Side-chain edits to a minibinder against Tepidiphilus LptE

The site considered here, on the outer membrane lipoprotein LptE/RlpB of Tepidiphilus, poses a problem of mixed chemistry. Its strands display leucine and isoleucine side chains, which are suited to burial, among carboxylates and arginines, which are costly to remove from water. A binder must accommodate both kinds of surface at once. The design examined is a helical minibinder of 65 residues.

Target sequence: MPEPSLRSVSRRRLLLAAAGLTLAGCGFRPRGMAGLGAPTVQINNVPRTSPLGRAIARRLAGSETRWVEPPEAAELRLDILSYREERDILSLTPDGKVREYLIRASLRFRVLDKEGQELLPATELSAERDYSYDDNLITAREKEEMLLYDDMRQQLVDQMFLMIGRTIASRK

Starting binder: SAEARRQRAIKRNRFKFLRERSRLRHSGSPEAAAEIEAAYARFRPFFERQGDGEIFDKLYELLSQ

In the starting model, binder helix 1 runs along the target's strands, from target Glu100 and Asp130 at one end to Arg84 at the other. Helix 3 lies against the stretch from target Asp88 to Leu92. Each trial applies its edits to the best design so far, called the baseline, and is compared with it. All structures here are computed models, so every effect on binding is a prediction and not a measurement.

Trial 1. Changing binder Leu18 to Val and Leu62 to Ile is predicted to weaken binding. In helix 1, Leu18 rests on target Asp88, Leu90 and Leu102, and the shorter valine no longer reaches Leu90. In helix 3, Ile62 keeps target Leu92 but gives up Ile89, while binder Ile55 also parts from Leu92. Reduced hydrophobic packing is a plausible cause, although the edits cannot be judged separately.

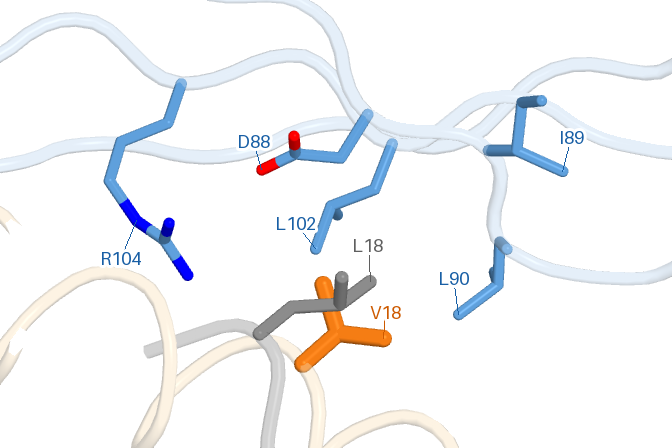
Leu18 to Val near target Asp88, Leu90 and Leu102, with the old side chain gray, the new one orange and target residues blue. Dashes in these pictures mark polar contacts in a single prediction; only those that persist from model to model count as bonds in the text.

Trial 2. With binder Lys11 changed to His, the design is far less likely to bind, by the model. The helix 1 lysine forms salt bridges with target Glu100 and Asp130, whereas the variant has no reliable docked position. Histidine is shorter and mostly uncharged at neutral pH, so it probably cannot satisfy this acidic patch.

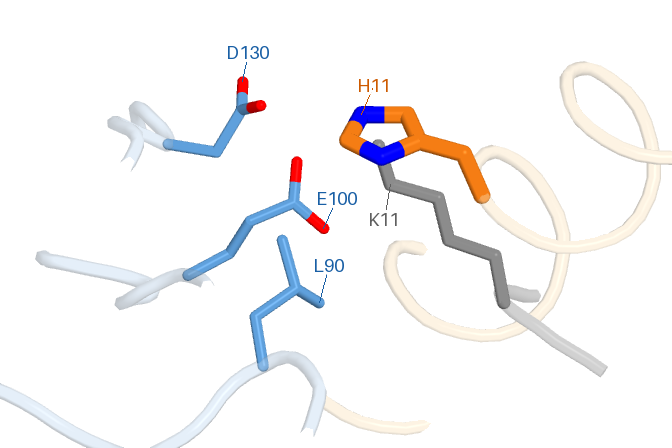
Lys11 to His, with target Leu90, Glu100 and Asp130.

Trial 3. Binder Arg14 to Asp, together with Leu59 to Met, is predicted to be severely damaging. In the baseline, Arg14 of helix 1 lies against target Leu90 and Ser91, near the like charge of Arg99, and Leu59 of helix 3 covers target Ile89 and Leu90. The variant cannot be placed with confidence. Aspartate might ease repulsion from Arg99, but it lacks arginine's long packing surface and brings negative charge to a generally acidic site. The flexible methionine may also contribute.

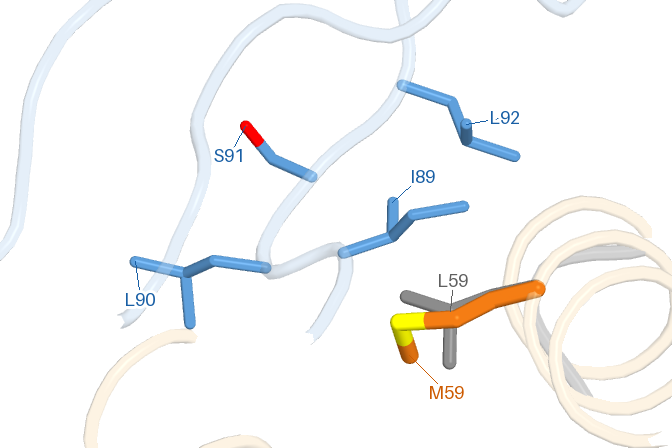
Leu59 to Met, overlaid on the baseline pose beside target Ile89, Leu90, Ser91 and Leu92.

Trial 4. When binder His26 is changed to Arg, computed binding goes down sharply. This helix 1 histidine both hydrogen-bonds to target Arg84 and lies against it, and without it no dependable complex emerges. A neutral imidazole can accept a hydrogen bond from arginine, whereas another arginine would be expected to repel it.

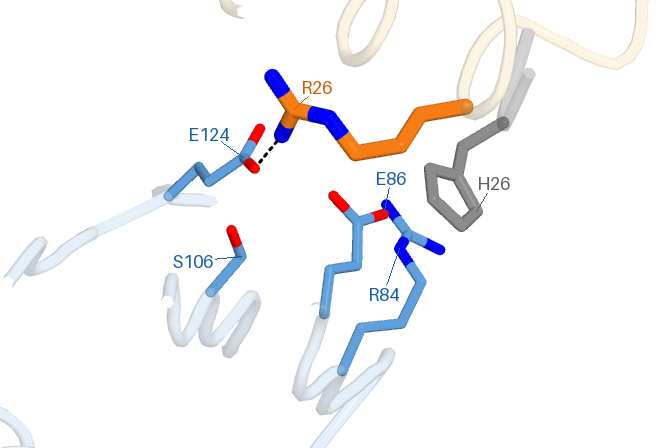
His26 to Arg, with target Arg84, Glu86, Ser106 and Glu124.

Trial 5. The edit of binder Arg19 to Ile is predicted to diminish binding greatly. Arg19 extends from helix 1 along target Glu128 and forms a salt bridge with it. Isoleucine offers neither the charge nor the reach, which may explain why the model finds no convincing binding mode.

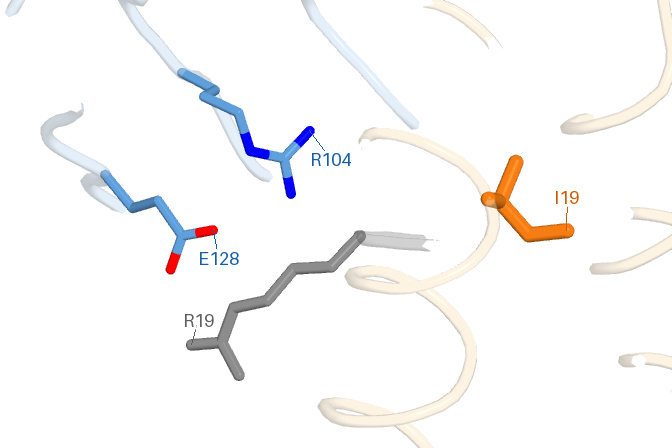
Arg19 to Ile, overlaid on the baseline pose near target Arg104 and Glu128.

Trial 6. Binder Leu63 to Thr is predicted to be damaging. The helix 3 leucine sits against target Asp88, while threonine touches Ile89 instead. Elsewhere, binder Arg14 loses target Ser91 and binder Ile55 loses target Leu92. These wider changes suggest that the larger, nonpolar leucine helps seat the helices on the target.

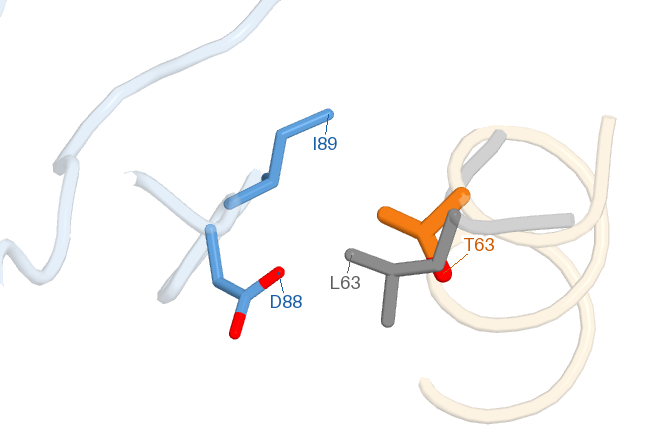
Leu63 to Thr, with target Asp88 and Ile89.

Trial 7. Changing binder Ile10 to Leu is predicted to strengthen binding. Neither residue makes a lasting contact with the target from this helix 1 position, but binder Arg14 gains a hydrogen bond to the backbone of target Leu90. Leucine generally suits a helix better than the beta-branched isoleucine does, so the benefit may come indirectly through the local geometry. Leu10 enters the baseline.

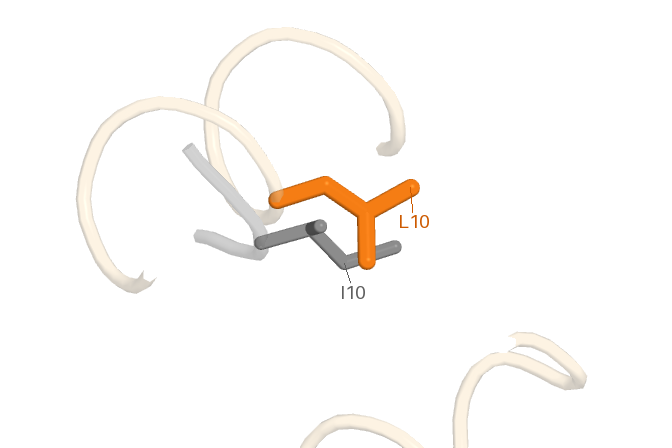
Ile10 to Leu, with no target residue close enough to be drawn.

Trial 8. With binder Asn13 changed to Gln and Ile55 to Leu, computed binding goes up. Position 13, in helix 1, has no persistent target partner before or after. In helix 3, Ile55 touches target Leu92, whereas Leu55 meets the loop residue Pro94. Both new residues are better helix formers, and proline offers leucine a nonpolar surface, but neither edit can be credited alone. Both are carried forward.

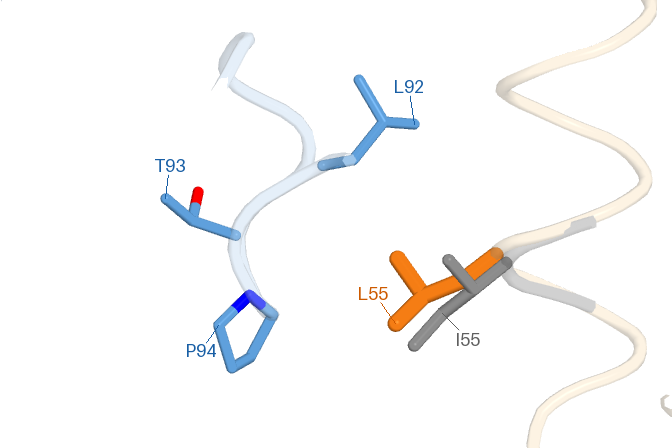
Ile55 to Leu, with target Leu92, Thr93 and Pro94.

Trial 9. Binder Arg19 to His is predicted to weaken binding drastically. The salt bridge with target Glu128 disappears and the binder docks differently, with His19 hydrogen-bonding to target Asp134 and touching Leu137. These contacts belong to another arrangement and do not repair the original one. Taken with the isoleucine variant, the result suggests that position 19 needs length and positive charge, and that polarity alone is insufficient.

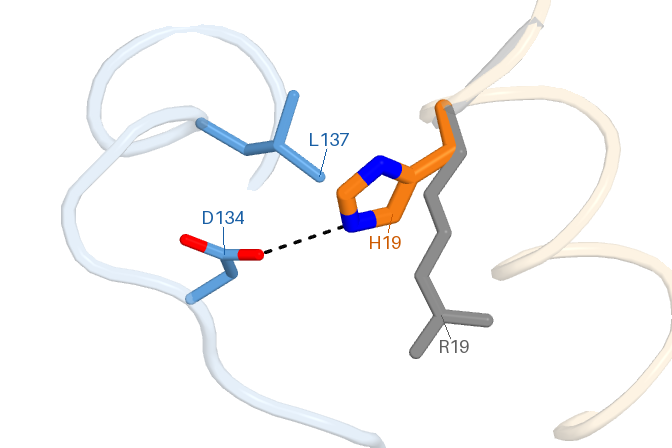
Arg19 to His, with the binders superposed near target Asp134 and Leu137.

Trial 10. The combination of binder Leu18 to Asp and Arg21 to Asp is much less likely to bind, by the model. In the baseline, Leu18 covers target Leu90 and Leu102 beside Asp88, and Arg21, also in helix 1, forms a salt bridge with Asp88. The variant has no well-defined placement. Charge on the hydrophobic patch and repulsion from Asp88 are both reasonable explanations, which this trial cannot separate.

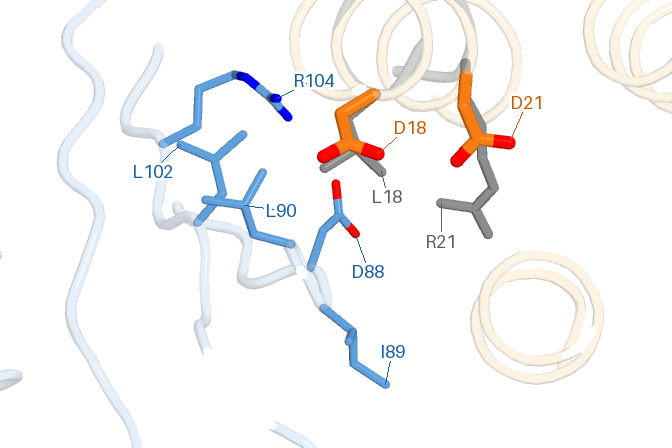
Leu18 to Asp and Arg21 to Asp, overlaid on the baseline pose with target Asp88, Leu90 and Leu102.

Trial 11. Binder Arg12 to Ala is predicted to be tolerated, with little change in binding. Although it lies in helix 1, neither side chain engages the target consistently. This suggests that a positive charge matters where it has a partner, and that this one is dispensable. The baseline keeps Arg12.

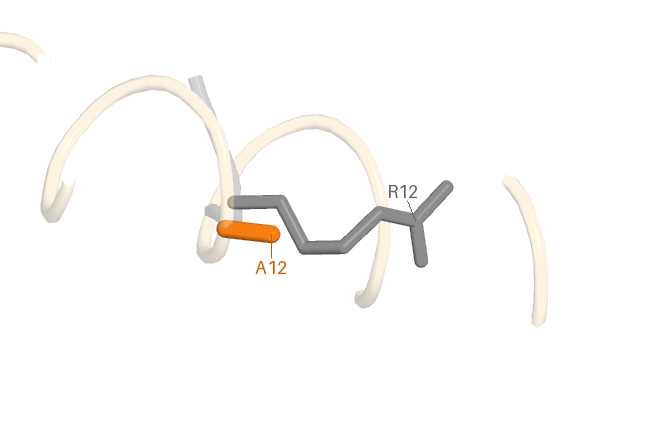
Arg12 to Ala, with no target residue within drawing range.

Trial 12. After binder Glu35 is changed to Gln, computed binding stays about level. The position is in helix 2 and has no regular contact with the target in either form, consistent with the small effect of removing its charge. The edit is not adopted.

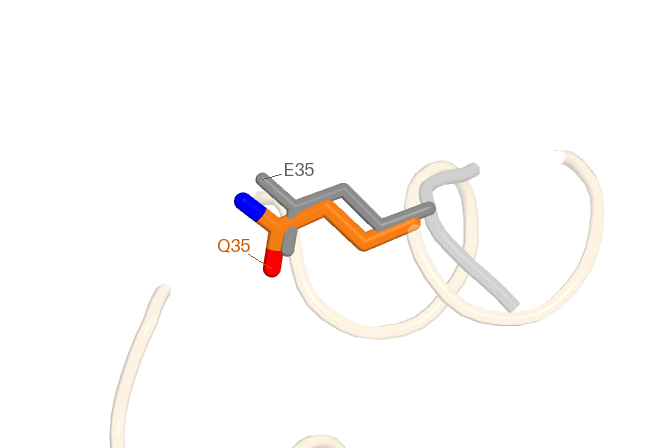
Glu35 to Gln, with no target residue near enough to appear.

Trial 13. Binder Arg14 to Trp, paired with Arg21 to Glu, is predicted to diminish binding severely. In the baseline, Arg14 lies along target Leu90 and Ser91 and hydrogen-bonds to the Leu90 backbone, while Arg21 pairs with target Asp88. No trustworthy complex is obtained for the variant. A rigid indole may fit poorly in place of arginine, and glutamate would face a like charge, so either edit could be responsible.

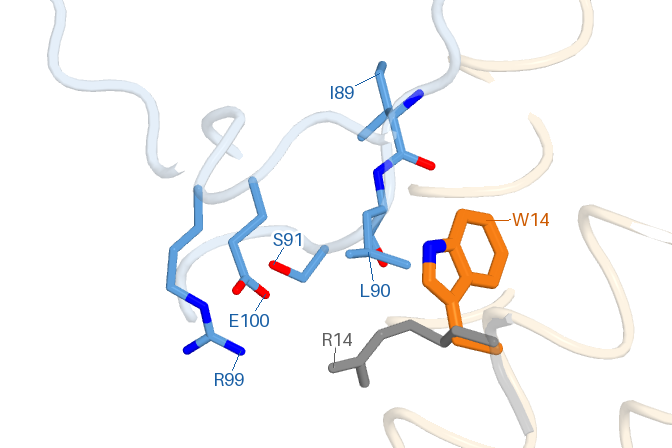
Arg14 to Trp, overlaid on the baseline pose with target Leu90, Ser91, Arg99 and Glu100.

Trial 14. Changing binder Phe15 to Ile is predicted to be advantageous. In helix 1, the phenylalanine touches target Leu90, Leu102 and Asp130, while isoleucine retains only Leu102. The contacts alone do not explain the gain. One possibility is that the smaller side chain relieves crowding near Asp130, the partner of binder Lys11. Ile15 becomes part of the baseline.

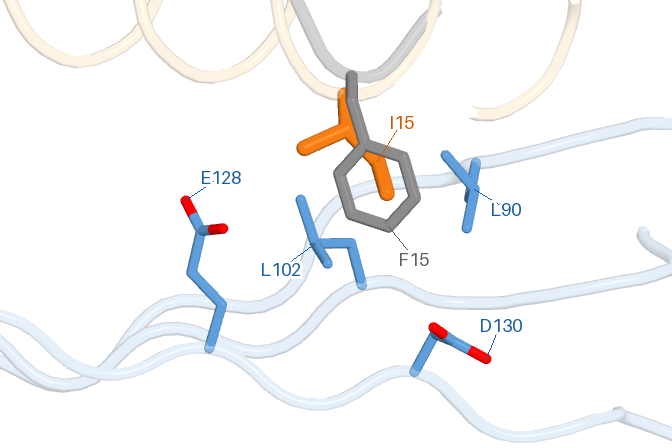
Phe15 to Ile, with target Leu90, Leu102, Glu128 and Asp130.

Trial 15. With binder Leu59 changed to Phe, computed binding goes down. Leu59 in this baseline rests on target Ile89. Phenylalanine reaches Leu90 as well, and binder Leu55 gains contact with target Leu92. The added packing does not account for the decline, though the ring may fit awkwardly between helix 3 and the strand. Leucine is retained.

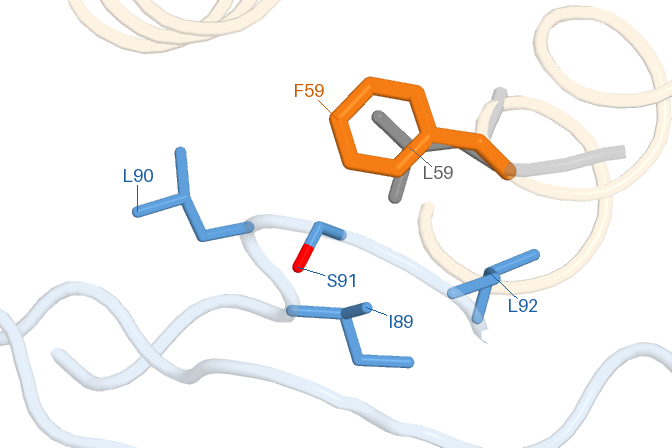
Leu59 to Phe, with target Ile89, Leu90, Ser91 and Leu92.

Trial 16. Binder Lys58 to Trp is predicted to weaken binding. The helix 3 lysine lies against target Leu92. Tryptophan keeps that contact and extends to Gly96 in the loop, while binder Arg14 gains a salt bridge with target Glu100. Here too the contacts leave the outcome unexplained, although a flexible, charged side chain may suit the loop's edge better than a bulky ring. Lys58 stays.

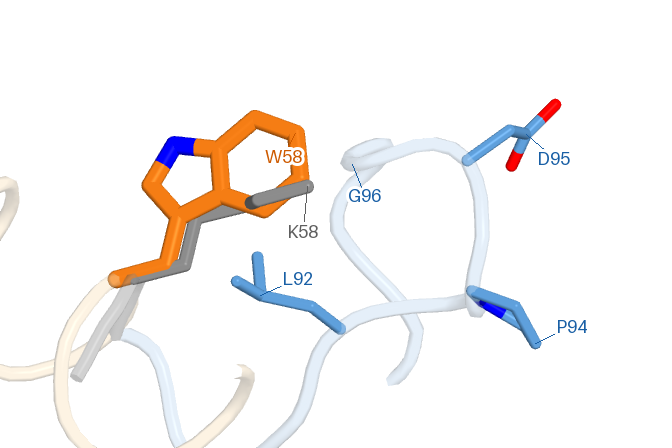
Lys58 to Trp, with target Leu92, Pro94, Asp95 and Gly96.

Trial 17. The edit of binder Ala33 to Pro is predicted to be roughly neutral. Neither residue has a sustained target contact from this position in helix 2. Proline often disrupts helices, but any distortion here seems to matter little to the modeled interface. The baseline is unchanged.

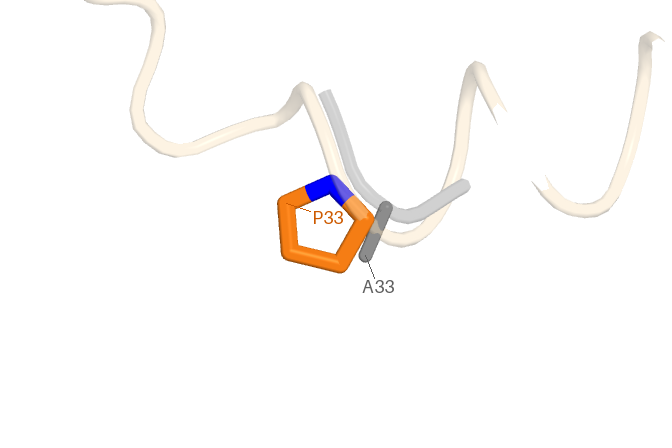
Ala33 to Pro, with no target residue close enough to be shown.

Trial 18. Binder Arg21 to Glu, made alone, is predicted to be highly damaging. The edit replaces the salt-bridge partner of target Asp88 with a like charge, and the model can no longer dock the binder reliably. Charge reversal here could therefore be enough to explain trials 10 and 13, which leaves the separate effects of binder Asp18 and Trp14 unknown.

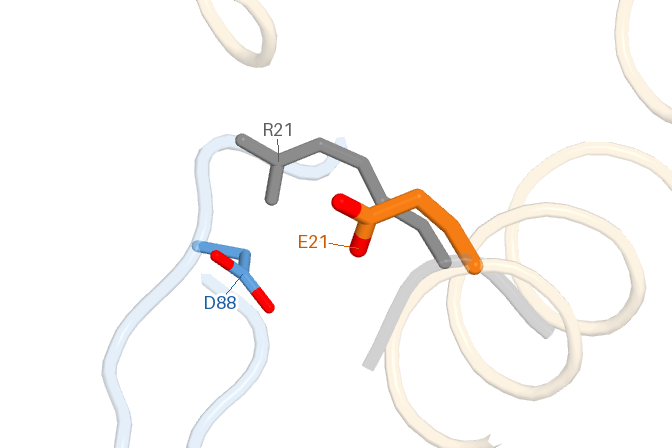
Arg21 to Glu, with target Asp88.

The best design overall is the baseline established in trial 14, carrying Ile10 to Leu, Asn13 to Gln, Phe15 to Ile and Ile55 to Leu. It is far more likely to bind than the starting design, by the model, and its interface is predicted with confidence.

Final binder: SAEARRQRALKRQRIKFLRERSRLRHSGSPEAAAEIEAAYARFRPFFERQGDGELFDKLYELLSQ

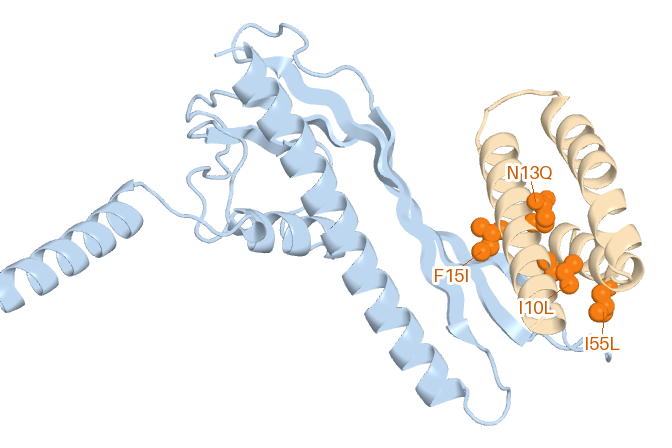
The final complex, with the target pale blue, the binder pale orange and the side chains that differ from the start as orange spheres.

Against this target, the predictions favor long, positively charged binder side chains opposite the carboxylates: Lys11 for Glu100 and Asp130, Arg19 for Glu128, and Arg21 for Asp88. Target Arg84 is better met by histidine at binder position 26 than by another arginine. Binder Arg14 bonds to the target's Leu90 backbone, and binder Ser22 to target Glu86 and Arg104, though neither is tested alone.

For the nonpolar surface, the predictions favor medium-sized aliphatic residues. Binder Ile15 and Leu18 cover target Leu102, with Leu18 also reaching Leu90, while binder Leu59, Leu62 and Leu63 and the hydrocarbon stem of Lys58 line the stretch from target Asp88 to Leu92. Good helix formers at binder positions 10, 13 and 55 may help indirectly. The predictions argue against removing or reversing the paired charges, shortening the interface leucines, and placing large aromatic rings at positions 15, 58 or 59, even where those rings add contacts.